# Shaping a nanobody against an SMI1/KNR4 family protein

The binder covers a patch of beta strands and neighbouring loops on an SMI1/KNR4 family protein from Gammaproteobacteria. All structures here are computed, and each change in binding reflects a prediction model's assessment of the interface, not a measurement.

Target sequence: MKNIIQLWEDNLLPIKDAIYFSNGRSFLCKIMDYPTLHIERNGEFDFSAFYEKNKDEVTDIDKFREIKLANNCYCCVGEGSYGSEGFVAYLDENKNLVWVLYSEESNPFINVSEYIPDIIIVESSSNIRLKININNPMDLELVV

Starting nanobody: EVQLVESGGGLVQAGGSLRLSCVASGIDIDELLVAWYRQPPGNERDWVATIEGGTTYYADSVKGRFTVSRDNAKNTLYLQMNSLEPEDTATYYCWDARRWIWGQGTLVTVSS

Predicted starting complex, target first:
């Protein structure tokens, strides 16, 4: 049974809108376009149970940009195998995964920049922009 | 259209000072999420300083030497750079995170 770290090391992510933490916890988080652009958060889910029943629901990822942050850790953004997918990953100083946000419909995330300490802003190819606290990514906000 | 224009760069000896300006047009600067960046020759852009909500934030490499400020009446973001070092040599940019807009940059060269 693979965990999120093993999938990440294999350049794979689960096809389910969520934030996945390296400690094995996962939280539903979906960027919604209807009726207006907003973020829906629907609590924690059991990744192991989901993956056991849905082993073919994985996507190959391509990394488009990686930056080193002021705290000497890293952020990485990119896409999945399908044209509408995007991801944002926070990596420790040794480039090990800390957490990753996956979105099936954001389009690829193509840009990332640090705005203030511990706050990054990311941009998808469809101009979806997120402001993310790397220490508490569940509080992410759309930049409108 | 929204534009950011940097100015005030130049050649300065180590230990000297410069004040950079970033003038916004097409929008009020207090509606932007603006920050200063720099790109040393042959390197990637590095975050330098941000002012948000009256609070200032600095990269460790410039803390205590650089001061960011904003003048809403002049629609201008400033970067006061003191005690300049050769390692501060870079093109300095202002950046609006809300629209992902970069200025054209202003070159600062610090000679030893």

The target patch comprises strand residues N111 to I116, I121 to E123 and R129, plus loop residues P117, V143 and V144. Numbering is sequential along each chain, not by an antibody scheme. Each mutant is built from and compared with the working design, the best so far.

## 1. E52->I and W95->Q

Q: What do E52->I in the binder's CDR2 loop and W95->Q in CDR3 do?

A: They bring a large predicted loss. E52 lies against target Y115 and forms a salt bridge with K131, while W95 covers target S113 and Y115. The mutant cannot be placed confidently; losing the charge, the aromatic ring or both may be responsible.

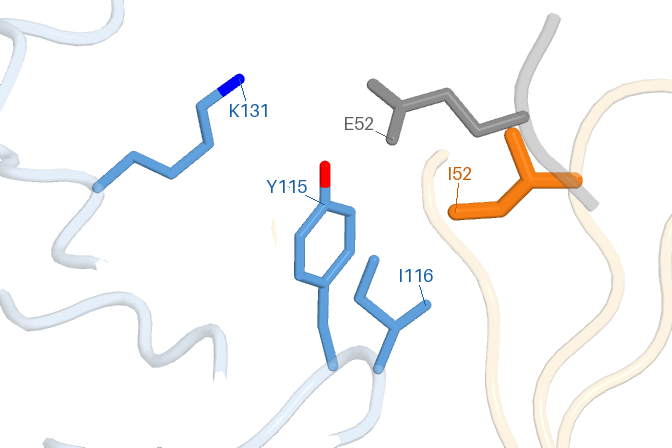
E52->I near target Y115, I116 and K131, with the old side chain gray, the new one orange and target residues blue. These views use one predicted model apiece and draw its polar contacts as dashes; the discussion ignores those that don't recur across predictions.

## 2. E52->D and R98->L

Q: How does E52->D fare alongside R98->L in CDR3?

A: The pair is predicted to be tolerated, without a gain, and is not kept. D52 preserves the glutamate's contacts. L98 only grazes the target, giving up R98's hydrogen bonds to target R129 and V144 and its packing against V143. Other contacts form and break, perhaps balancing out.

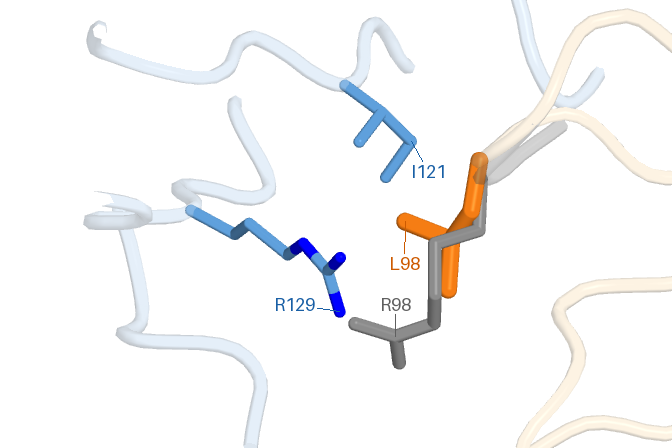
R98->L near target I121 and R129, with the old binder laid onto the new pose.

## 3. A35->P and A97->P

Q: What follows from A35->P in CDR1 and A97->P in CDR3?

A: The modelled interface deteriorates. A35 only brushes target Y115, and A97 rests on target I121. No reliable pose emerges, but proline restricts the backbone and could distort either site.

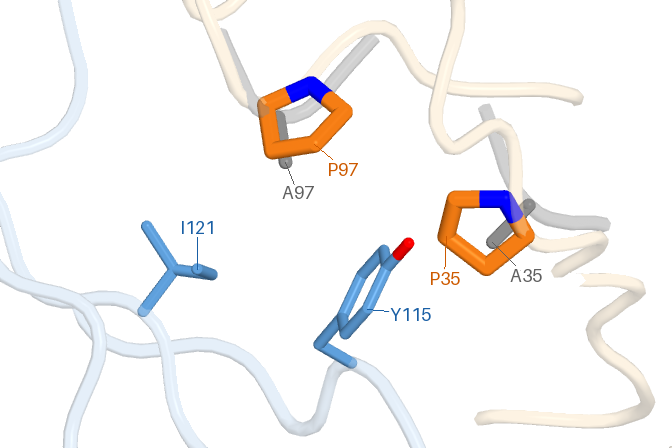
A35->P and A97->P near target Y115 and I121.

## 4. A97->I

Q: What does A97->I do alone?

A: It is expected to reduce affinity. Alanine's methyl group fits against target I121, whereas the mutant's placement is uncertain. There may be too little room for a branched side chain.

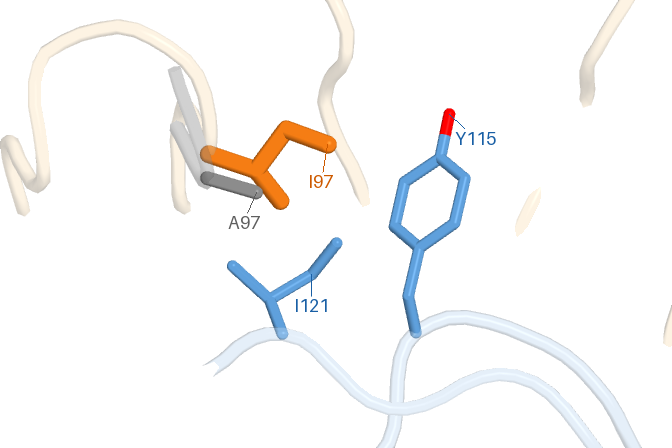
A97->I beside target Y115 and I121.

## 5. I51->N and A97->Y

Q: What about I51->N in CDR2 with A97->Y?

A: This mutant is predicted to bind far more weakly, and its pose is unresolved. Tyrosine may crowd target I121. I51 hardly reaches target Y115, though a polar replacement could unsettle the nanobody itself.

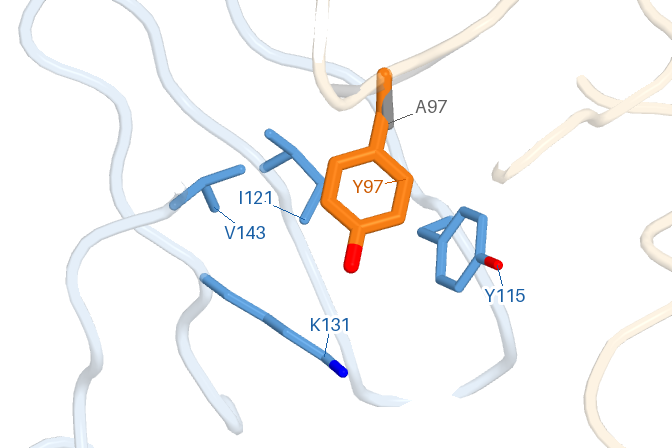
A97->Y with target Y115, I121, K131 and V143.

## 6. T50->H

Q: How does the interface respond to T50->H in CDR2?

A: The modelled interface deteriorates sharply. T50 hydrogen bonds to the backbone of target Y115 and nestles against Y115 and I116. Histidine is probably too bulky to do the same, although no dependable pose confirms this.

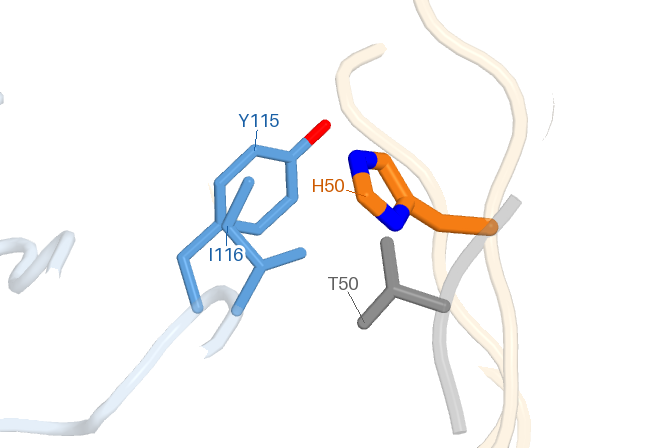
T50->H beside target Y115 and I116.

## 7. A35->F and R98->W

Q: What happens with two new aromatics, A35->F and R98->W?

A: They are predicted to be very damaging, and the binding geometry becomes uncertain. Phenylalanine may not fit where A35 approaches target Y115, and tryptophan may disrupt R98's contacts with target V143 and V144. Their effects cannot be separated.

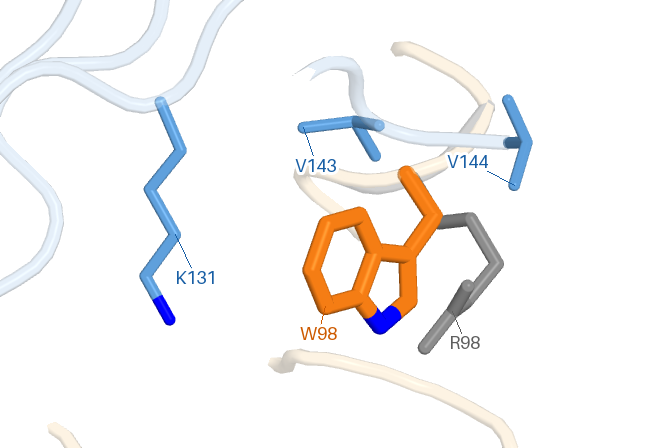
R98->W near target K131, V143 and V144, with the mutant laid onto the earlier design's pose.

## 8. R98->Q

Q: Does R98->Q change anything?

A: Predicted binding stays about level, so R98 remains. Q98 keeps the backbone hydrogen bond to target R129 and the packing against V143. The bond to target V144 disappears, as does binder A97's contact with target I121. The positive charge seems dispensable.

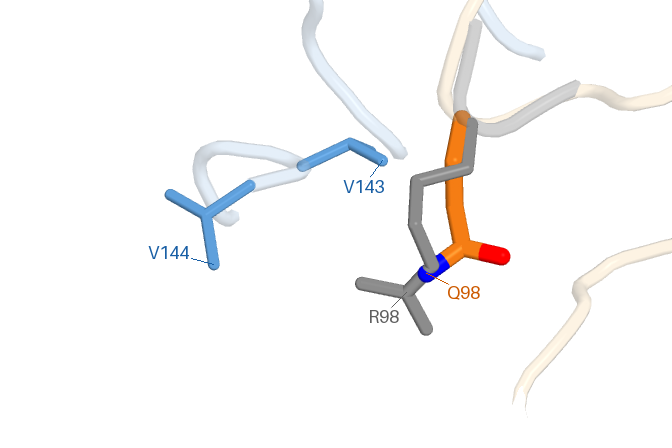
R98->Q beside target V143 and V144.

## 9. E52->D

Q: What does E52->D do by itself?

A: It gives a predicted gain and enters the working design. The shorter acid still lies against target Y115 and now hydrogen bonds to it, while the salt bridge to target K131 is lost. A bond from a less flexible side chain may be worth more here than the charge pair.

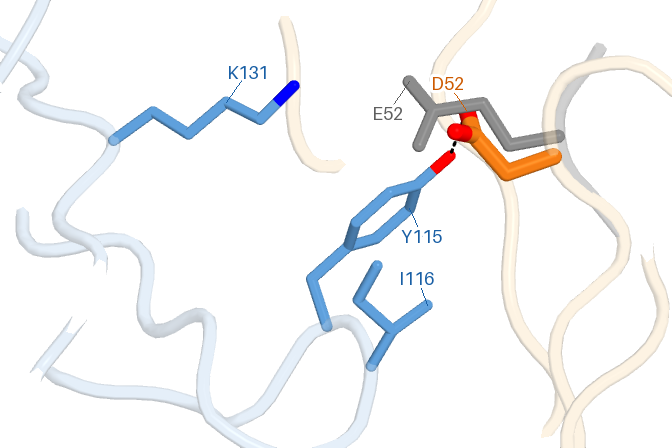
E52->D with target Y115, I116 and K131.

## 10. W100->Q

Q: What is the effect of W100->Q in CDR3?

A: A large predicted loss follows. The tryptophan spans two target strands, touching N111, V112, S113, I121, V122 and E123. With glutamine the binder has no convincing placement, suggesting that a flexible polar chain cannot replace the flat ring.

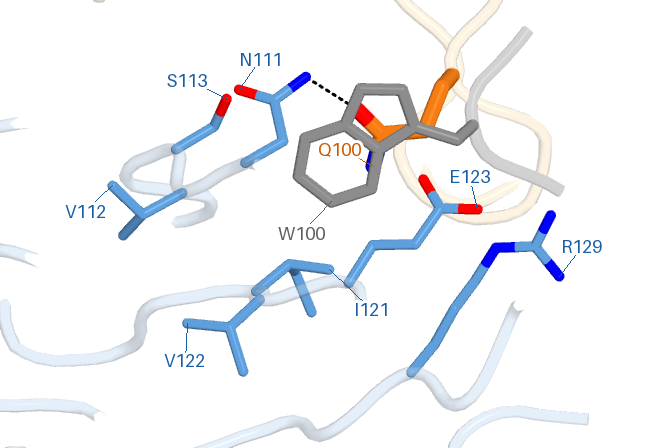
W100->Q with target N111 to S113, I121 to E123 and R129.

## 11. L33->M

Q: How does L33->M in CDR1 fare?

A: It is expected to enhance affinity and is carried forward. Both side chains lean on target Y115, so the contacts do not explain the difference. Unbranched methionine may simply adapt better to the ring.

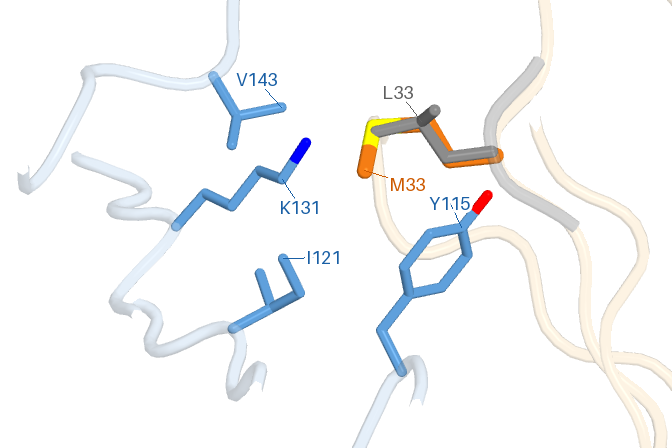
L33->M near target Y115, I121, K131 and V143.

## 12. V34->I and Y57->T

Q: What comes of V34->I in CDR1 with Y57->T in CDR2?

A: The mutant is predicted to bind much more weakly. Binder position 34 only skims target Y115 either way. Y57 covers target I116 and P117, whereas threonine reaches only P117. That lost coverage is a plausible cause, though V34->I may contribute.

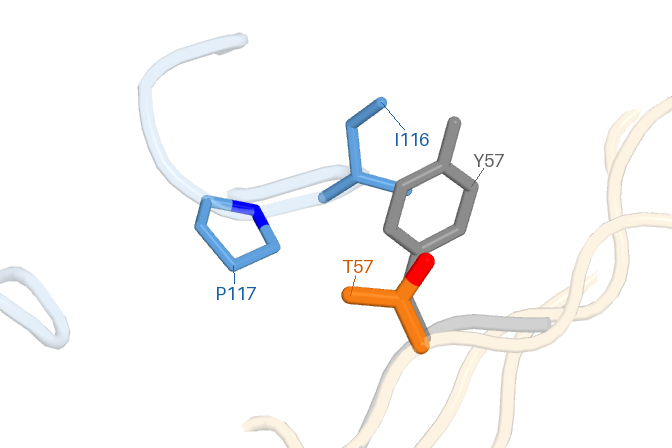
Y57->T beside target I116 and P117.

## 13. A97->V

Q: What happens with A97->V?

A: It is predicted to be strongly damaging. Valine keeps target I121 and adds Y115, but binder W95 loses its contact with Y115 and binder R98 its hydrogen bond to target V144. The added bulk appears to displace its neighbours.

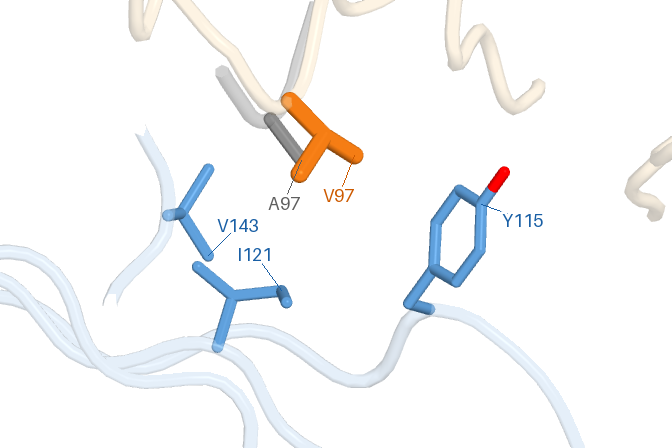
A97->V with target Y115, I121 and V143.

## 14. D52->H and W95->M

Q: How do D52->H and W95->M act together?

A: The result is a predicted loss. H52 retains the hydrogen bond and packing with target Y115. W95 covers target S113, Y115 and I121, but methionine scarcely reaches S113. Binder A35 and W47 gain packing against Y115, apparently too little to compensate. The missing ring is the likelier cause, though neither mutation is isolated.

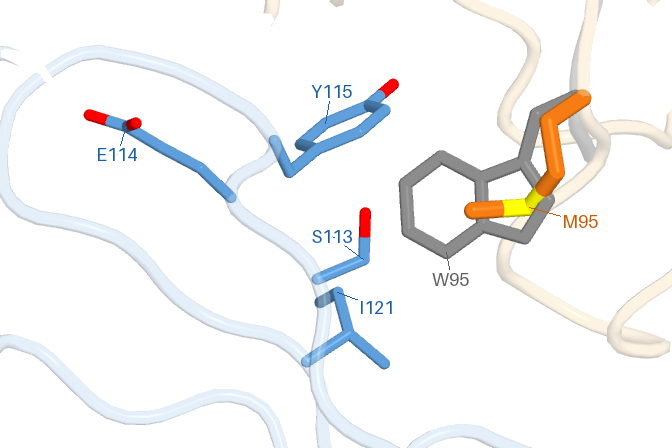
W95->M near target S113, E114, Y115 and I121.

## 15. I29->A and W100->F

Q: What results from I29->A in CDR1 with W100->F?

A: The modelled interface improves, and both join the working design. Binder position 29 makes no lasting target contact before or after. F100 keeps the tryptophan's partners except target V122. Binder W95 gains target E114, while binder R98 loses its bond to target R129. A smaller ring may seat better, but neither mutation can be credited alone.

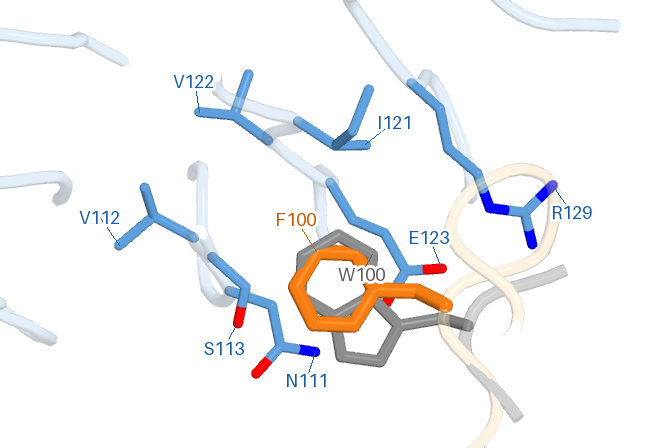
W100->F with target N111 to S113, I121 to E123 and R129.

## 16. F100->S

Q: What does F100->S do?

A: It is expected to reduce affinity greatly. Serine hydrogen bonds to target E123 but gives up the ring's packing across the strands. Binder W95 also loses target E114, while binder W47 gains target I116. A polar bond seems a poor substitute for broad coverage.

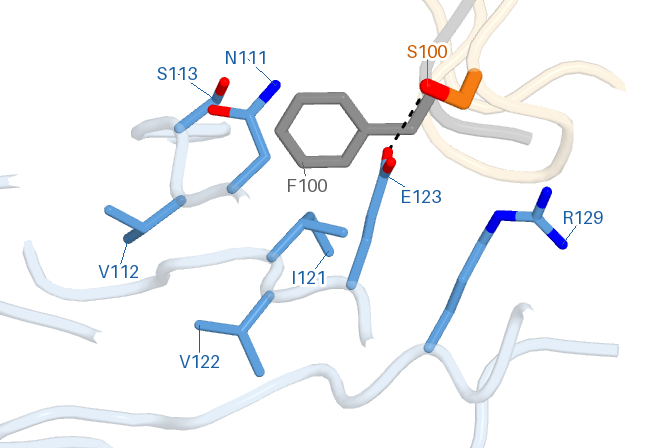
F100->S with target N111 to S113, I121 to E123 and R129.

## The resulting design

The best design combines I29->A, L33->M, E52->D and W100->F. It has a confidently modelled interface and is predicted to bind far more tightly than the start.

Final sequence: EVQLVESGGGLVQAGGSLRLSCVASGIDADELMVAWYRQPPGNERDWVATIDGGTTYYADSVKGRFTVSRDNAKNTLYLQMNSLEPEDTATYYCWDARRFIWGQGTLVTVSS

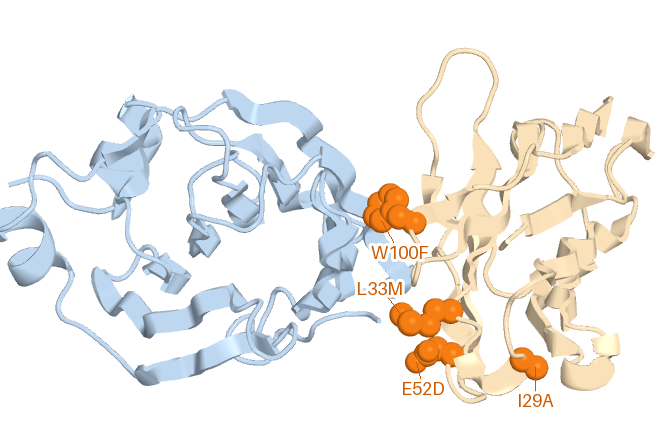
The final complex, with the target pale blue, the binder pale orange and side chains that differ from the start as orange spheres.

## What this target wants

The predictions favor surrounding target Y115 with a flexible hydrophobe at binder position 33, a small hydrogen-bonding residue at 50, a short acid at 52 and probably tryptophan at 95. Binder framework residues Y37 and W47, never mutated, hydrogen bond to the target backbone at E114 and Y115.

They also favor an aromatic ring at binder position 100 across the strands, and probably another at 57 over target I116 and P117. Binder position 98 is more forgiving and accepts glutamine. The predictions argue against anything larger than alanine at 97, histidine at 50, and polar replacements for the ring at 100.